The binder covers a mostly helical face of the bacterial ribonuclease VapC, where leucines and tryptophans lie among acidic and other polar side chains.

Target sequence: MTVLADTSVWIDHWQRGNPRLAQLLEGSAVVIHPFVLGEIALGHVTARAEVLADLATLESPRVAEHDEVLALIERRRLWGRGIGWVDAHLLASALLDRIRLWTLDARLARVARELGAAA

The starting design, a helical minibinder of 88 residues: SEELERLSRRMREYARELERLMGRLEGVSPEEREAMEEIVRIFASGRMSREEFRRVHELAARLRRFPEFYKLVAKNALYVTLSNPEFR

Predicted structure:
Amino acid sequence: MTVLADTSVWIDHWQRGNPRLAQLLEGSAVVIHPFVLGEIALGHVTARAEVLADLATLESPRVAEHDEVLALIERRRLWGRGIGWVDAHLLASALLDRIRLWTLDARLARVARELGAAA
Amino acid sequence: SEELERLSRRMREYARELERLMGRLEGVSPEEREAMEEIVRIFASGRMSREEFRRVHELAARLRRFPEFYKLVAKNALYVTLSNPEFR
Repeated sequence: MTVLADTSVWIDHWQRGNPRLAQLLEGSAVVIHPFVLGEIALGHVTARAEVLADLATLESPRVAEHDEVLALIERRRLWGRGIGWVDAHLLASALLDRIRLWTLDARLARVARELGAAA
Repeated sequence: SEELERLSRRMREYARELERLMGRLEGVSPEEREAMEEIVRIFASGRMSREEFRRVHELAARLRRFPEFYKLVAKNALYVTLSNPEFR
């Protein structure tokens, strides 16, 4: 089962280890959204050039169009839920590709469960 | 520890996977084969220092024209960073 892991999952793994993420990676069952890669690139990354290059080789979900994300926000009433624009993009990609979003952020996780897209 | 033993075992499995892929590749120059073999040897040791991690990426950069091999190396190297506390 393929999982879209958000920025919080990747950061958690580098900070304290995440055996589930490592297991999914070994099984080629994790994808990385381009905007998650962008968020990671804005942070501190040990062995930065090498790690970012490695992340860029992972498979990515389709990126929803700008207007598709705006339509999702409106249709599913996602405003005022404490999630950001990148989070909305992750939800949109998960629905588009019929994969599950994995996040450690409670607000995003709740929204993902409501949409039937929670890992 | 069990985690270190698991990482070492996985790295040796990765080395074998890379070797199998090498056996299917055609048109590999002597220099490119030497680079692939060094990468395999590093994974086969079951350990990877930060210096060896950098070395793997230096070697892999010479191998981009073999995208399947390049991508497999990158995935395996990323697994090492996720499982090895030296990369925190």

The binder's fourth helix runs along this face, setting Leu78 and Leu82 against the target's Trp10, Leu25 and their neighbours. Its third helix meets target Glu50 and Asp54, and its first reaches target Glu26.

All structures here are computed, as is every verdict on binding; nothing is measured. Each mutant carries swaps in the binder and is built from, and compared with, the incumbent, the best design so far.

## Alanine at 78

What does L78A do in the fourth helix? It ranks far worse. Leu78 nestles among target Trp10, Leu25, Asp54, Leu55 and Leu58, and with alanine the binder has no reliable predicted position. A methyl group probably leaves this largely hydrophobic patch unfilled.

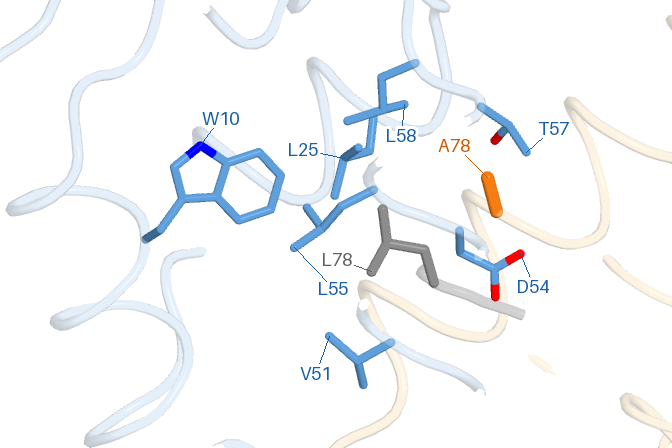
L78A, with the old side chain gray, the new one orange, and target residues including Trp10, Leu25 and Leu55 blue. Only one of the repeated predictions is pictured each time, with dashes for its possible hydrogen bonds; the description keeps to bonds found in a majority of the models.

## Positions 57, 71 and 88

How does H57K/K71N/R88Q fare? It comes out far behind in the prediction. In the incumbent, His57 hydrogen-bonds to target Asp54, Lys71 grazes target Thr57, and Arg88 lies against target Trp14 and Arg16. The mutant's placement is uncertain, and no single swap can be blamed.

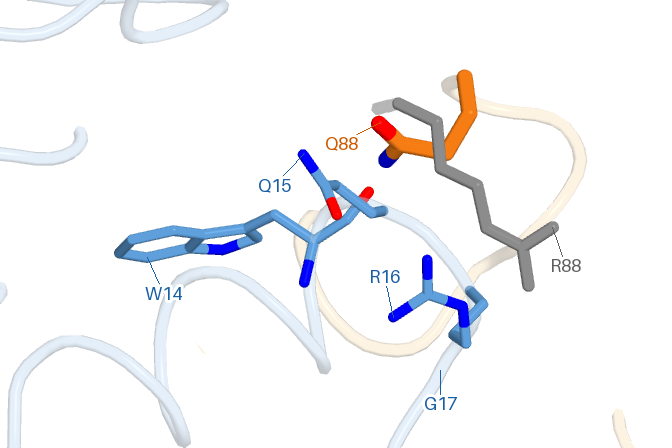
R88Q overlaid on the incumbent's pose, near target Trp14 and Arg16.

## Methionine at 78

What about L78M, which keeps the position hydrophobic? This too ranks far worse, with no trustworthy arrangement on the target. Methionine is flexible and unbranched, so the target's leucine-rich patch may depend on shape as well as greasiness.

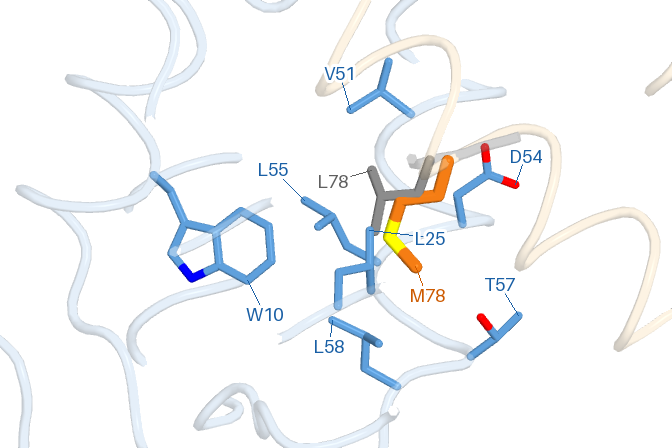
L78M amid target Trp10, Leu25, Leu55 and Leu58.

## Positions 10, 77 and 79

Where does R10K/A77P/Y79K land? Far behind in the prediction, without a dependable model of the complex. The incumbent's Arg10 forms a salt bridge with target Glu26, and its Tyr79 covers target Ala22 and Glu26. Losing that ring could hurt, as could proline inside the fourth helix, but the effects are entangled.

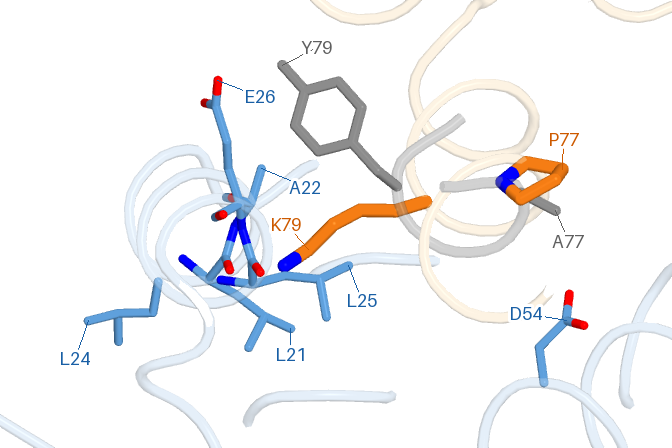
Y79K and A77P overlaid on the incumbent's pose, with target Ala22, Glu26 and Asp54.

## Positions 31, 50 and 76

What follows from E31S/R50L/N76S, spread over three helices? The mutant ranks better and becomes the incumbent. Where Arg50 only brushed target Thr46, Leu50 rests against it, plausibly suiting threonine's methyl group. Binder Lys75 also gains contact with target Glu26. Positions 31 and 76 have no lasting target contact before or after, yet either may contribute.

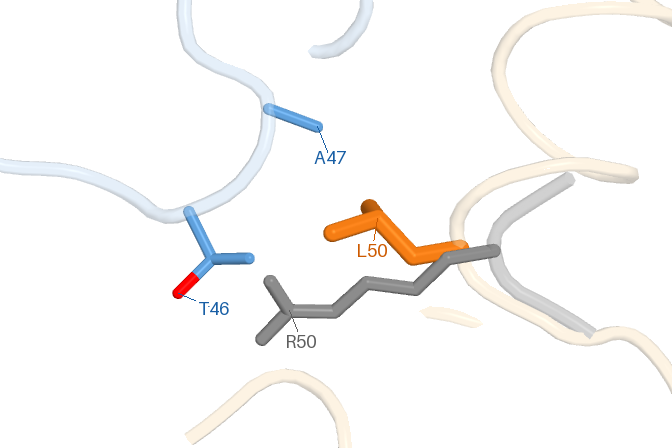
R50L beside target Thr46 and Ala47.

## Positions 71, 78 and 79

How does the fourth helix take K71Q/L78E/Y79F? The design ranks far worse and cannot be placed with confidence. Charged glutamate facing the target's leucines is the likeliest cause, given the other swaps at 78, although removing the binder's Lys71 charge and Tyr79 hydroxyl may also count.

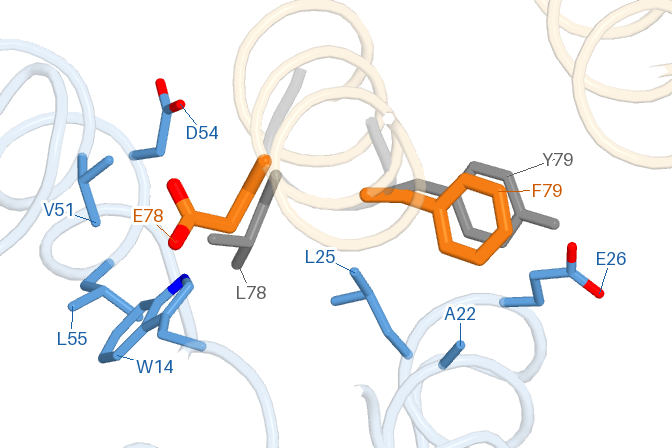
L78E and Y79F overlaid on the incumbent's pose, near target Leu25, Glu26, Asp54 and Leu55.

## Lysine at 74

Does A74K, on the same helix, change the ranking? It comes out far behind. Ala74 fits against target Asp54 and Thr57, and lysine trades that fit for a salt bridge to the aspartate. Binder Thr81 gains contacts, but Lys75 lets go of target Leu25 and Glu26. The longer side chain seems to shift the helix, costing more than the charge pair returns.

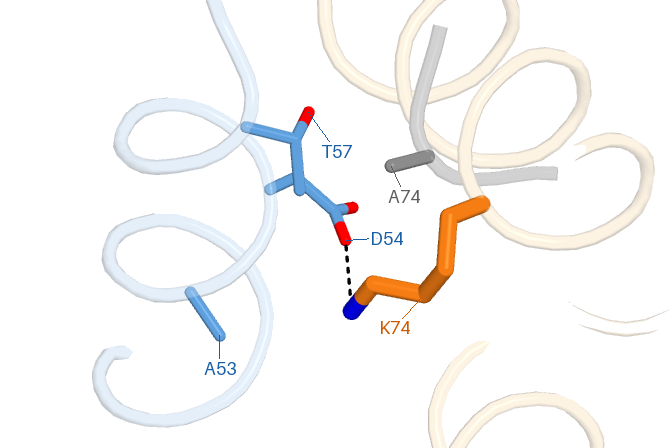
A74K facing target Ala53, Asp54 and Thr57.

## Glycine at 87

What happens with F87G in the binder's tail? It ranks worse. Phe87 only skims target Trp14 and Thr46; glycine keeps no regular contact, while binder Arg88 picks up target His13. These small differences explain little, though glycine may loosen the tail.

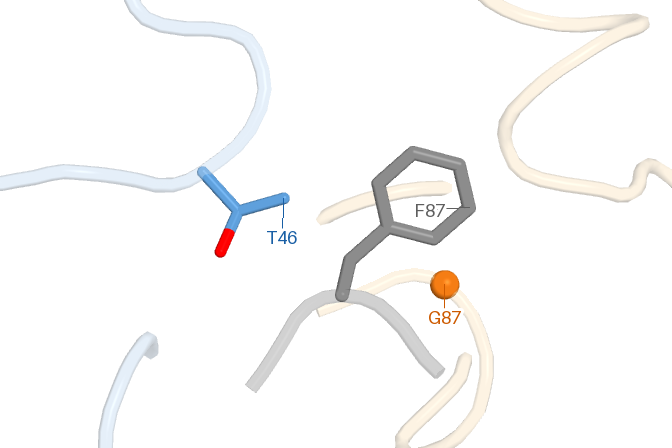
F87G near target Thr46.

## Leucine at 70

How does Y70L compare, early in the fourth helix? It falls behind in the prediction. Tyr70 leans on target Thr57, a contact that leucine loses, perhaps through its different shape. Binder Glu13 also ends up near the like-charged target Glu26.

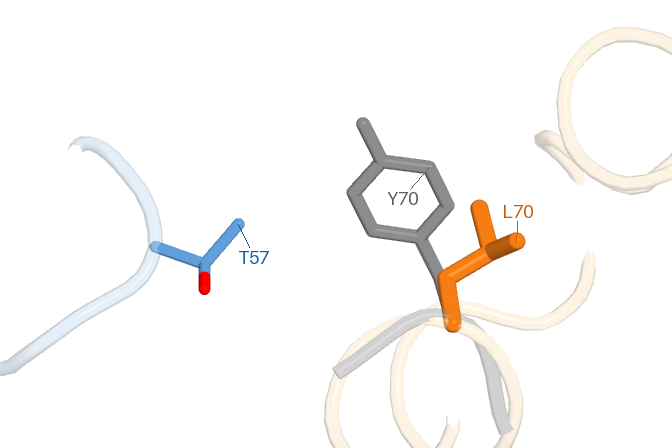
Y70L beside target Thr57.

## Histidine at 54

What does R54H bring to the third helix? The ranking is about level, so the incumbent stays. Arg54 lies against target Glu50; histidine adds a hydrogen bond to it and touches target Ala47. Binder Leu50 leaves target Thr46, however, which may cancel the gain.

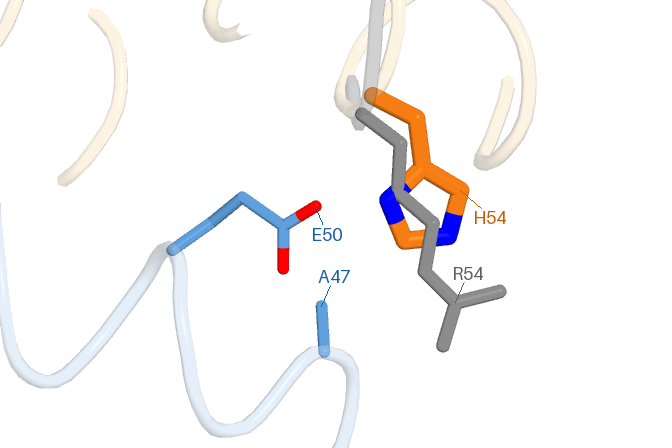
R54H with target Ala47 and Glu50.

## Positions 70, 78 and 81

Where does Y70R/L78Y/T81Y rank? Far worse, and how it would sit is unclear. It replaces the ring on target Thr57, the leucine in the hydrophobic patch, and a threonine with a backbone hydrogen bond to target His13. The new tyrosines may crowd the interface, though neither is tested alone.

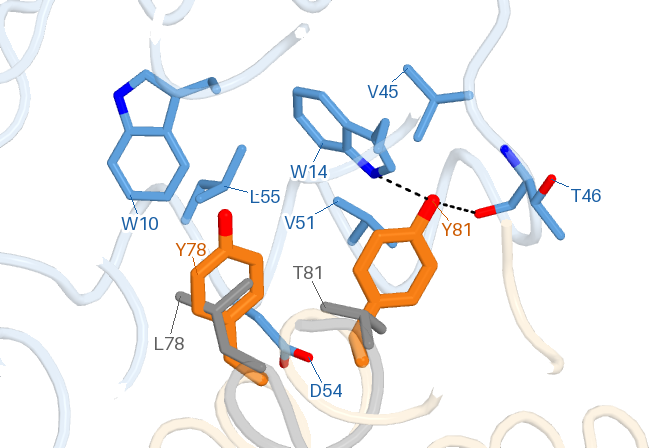
L78Y and T81Y among target Trp10, Trp14, Val51 and Leu55.

## Asparagine at 81

And T81N, late in the fourth helix? It comes out ahead in the prediction and is carried forward. Asn81 keeps threonine's backbone hydrogen bond to target His13 and adds hydrogen bonds to that histidine and target Trp14. Its amide can both donate and accept, which probably suits these nitrogen-bearing residues.

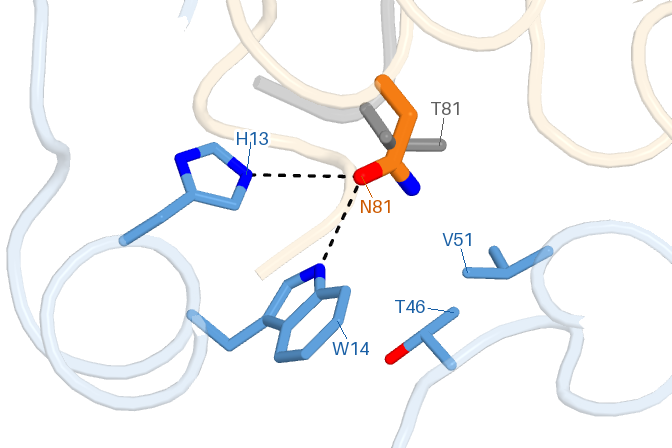
T81N beside target His13, Trp14, Thr46 and Val51.

## Lysine at 10

What does R10K do alone in the first helix? It roughly ties with the incumbent and is not kept. Lysine preserves arginine's packing and salt bridge with target Glu26, although binder Lys75 loses its hold on that residue. Either positive side chain appears to serve.

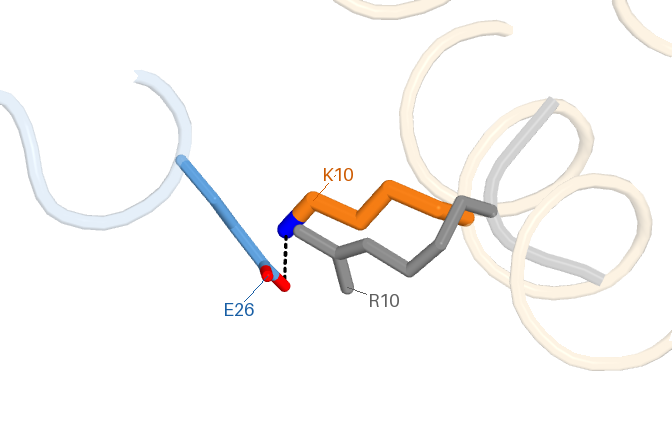
R10K opposite target Glu26.

## Tyrosine at 82

How does L82Y fare near the fourth helix's end? The prediction puts it far behind. Leu82 sits among target Trp10, His13, Leu21, Ala22 and Leu25. Tyrosine exchanges target Ala22 for Trp14 and makes a backbone hydrogen bond to His13, while binder Lys75 slips off target Leu25. The contacts alone hardly explain the drop; the larger, more polar ring may fit poorly.

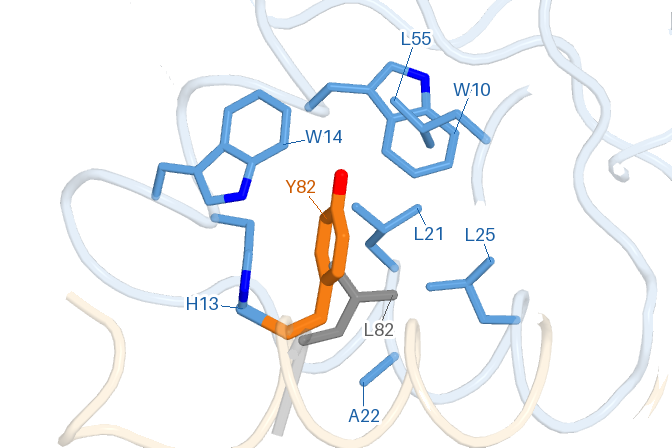
L82Y surrounded by target Trp10, His13, Trp14, Leu21 and Leu25.

## Tryptophan at 70

What comes of Y70W, one aromatic for another? It ranks far worse. Like leucine, tryptophan fails to hold tyrosine's contact with target Thr57, and binder Asn81 loses a hydrogen bond to target His13. Tyrosine's particular shape or hydroxyl may be what matters.

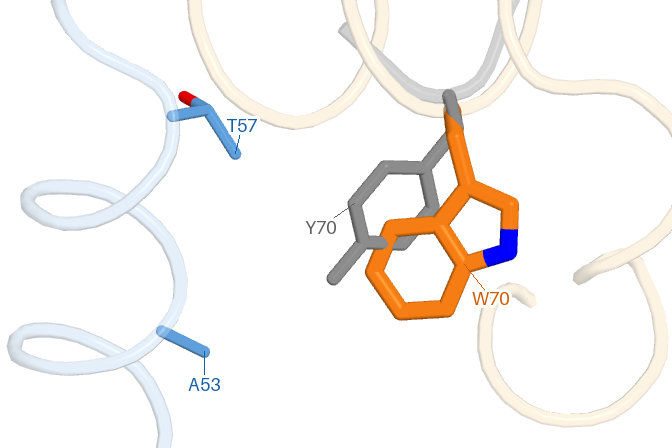
Y70W near target Ala53 and Thr57.

## Positions 54, 77 and 78

How does R54Y/A77I/L78V compare? It finishes far behind, with no convincing predicted complex. Tyrosine cannot keep the salt bridge that Arg54 now makes with target Glu50, and valine is shorter than Leu78. Either could hurt, as could the added bulk at 77.

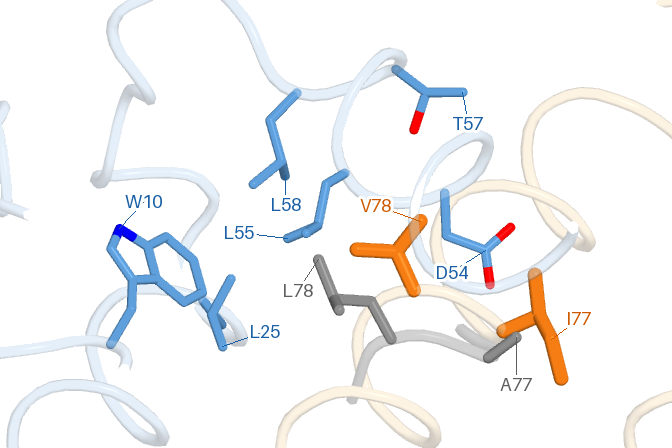
L78V and A77I with target Trp10, Leu25, Asp54 and Leu58.

## Isoleucine at 77

What about A77I by itself? It ranks far worse. Both side chains merely graze target Asp54, but contacts shift elsewhere: binder Asn81 and Leu82 gain some, while Arg10, Tyr70 and Ala74 lose their packing on target Glu26, Thr57 and Asp54, respectively. The extra bulk may reseat the helix.

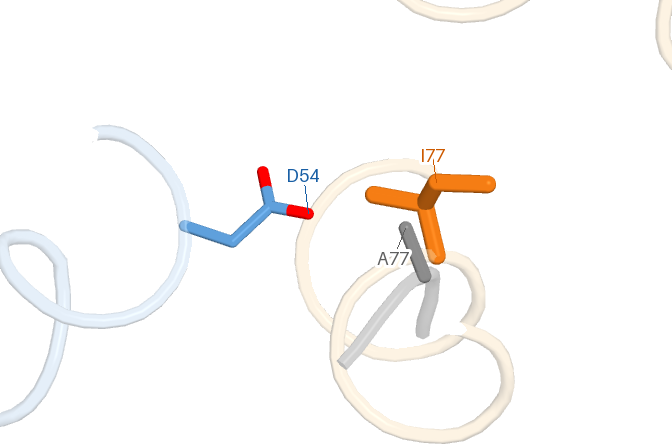
A77I beside target Asp54.

## Tyrosine at 76

What is the effect of S76Y, one position earlier? It comes out behind in the prediction. Neither residue keeps contact with the target, yet binder Lys75 parts from target Glu26, and binder Asn81 loses a hydrogen bond to target His13. The effect is presumably indirect, through the binder's own packing.

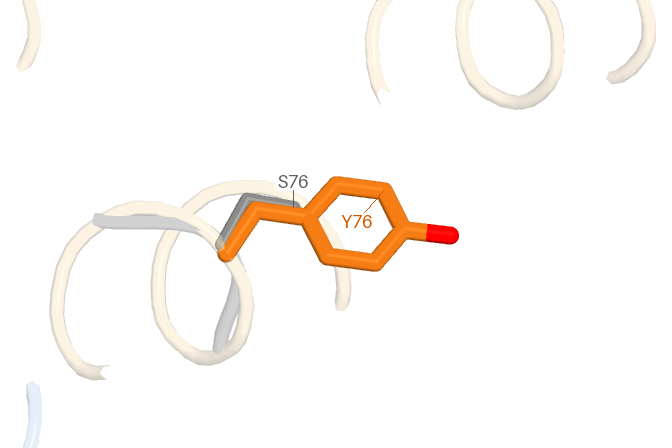
S76Y, with no target residue near enough to draw.

## Positions 77, 79 and 88

Where does A77L/Y79M/R88Y stand? It ranks far worse. Leu77 now presses on target Asp54, Met79 touches target Leu25 in place of Ala22, and Tyr88 abandons arginine's site on target Trp14, Arg16 and Gly17. Binder Phe53, Lys75 and Asn81 lose contacts too, and the disruption cannot be assigned to one swap.

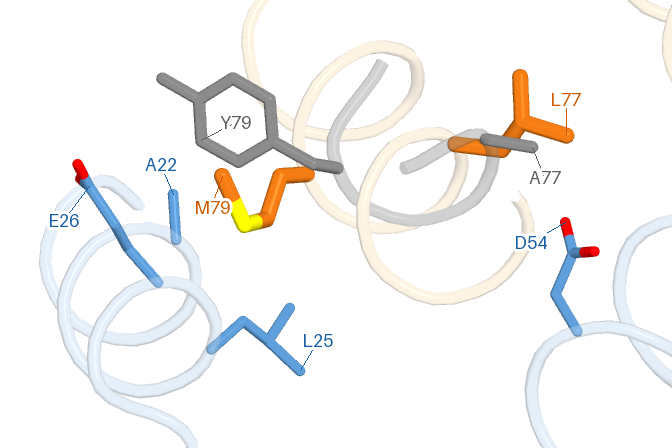
Y79M and A77L near target Ala22, Leu25, Glu26 and Asp54.

## What this surface asks of a binder

The best design carries E31S/R50L/N76S/T81N and ranks far better than the start, with a confidently predicted interface.

Its sequence: SEELERLSRRMREYARELERLMGRLEGVSPSEREAMEEIVRIFASGRMSLEEFRRVHELAARLRRFPEFYKLVAKSALYVNLSNPEFR

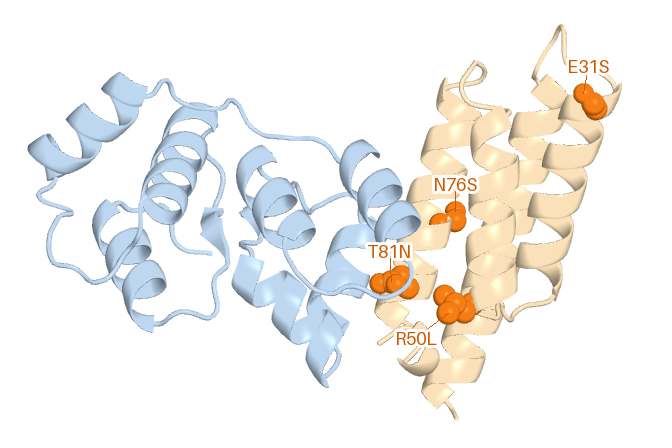
The final complex, with the target pale blue, the binder pale orange, and side chains that differ from the start as orange spheres.

The predictions favor leucines at binder positions 78 and 82, facing the hydrophobic patch around target Leu25. Along the same helix they prefer alanine at 74 and 77, tyrosine at 70 against target Thr57, and asparagine at 81 for hydrogen bonds to target His13 and Trp14.

Around this core, the modelled binder meets the target's acids with arginine or lysine at 10 for Glu26, arginine or histidine at 54 for Glu50, and histidine at 57 for Asp54. Binder Phe53, Lys75, Tyr79 and Arg88 extend the interface, though these, like His57, are never tested alone. Leu50 is favored only as part of a set with Ser31 and Ser76.

The predictions argue against reshaping Leu78 or Leu82, enlarging positions 74, 76 or 77, and putting glycine at 87. They also suggest checking the whole interface after any swap, since a new salt bridge or hydrogen bond can come with lost packing elsewhere.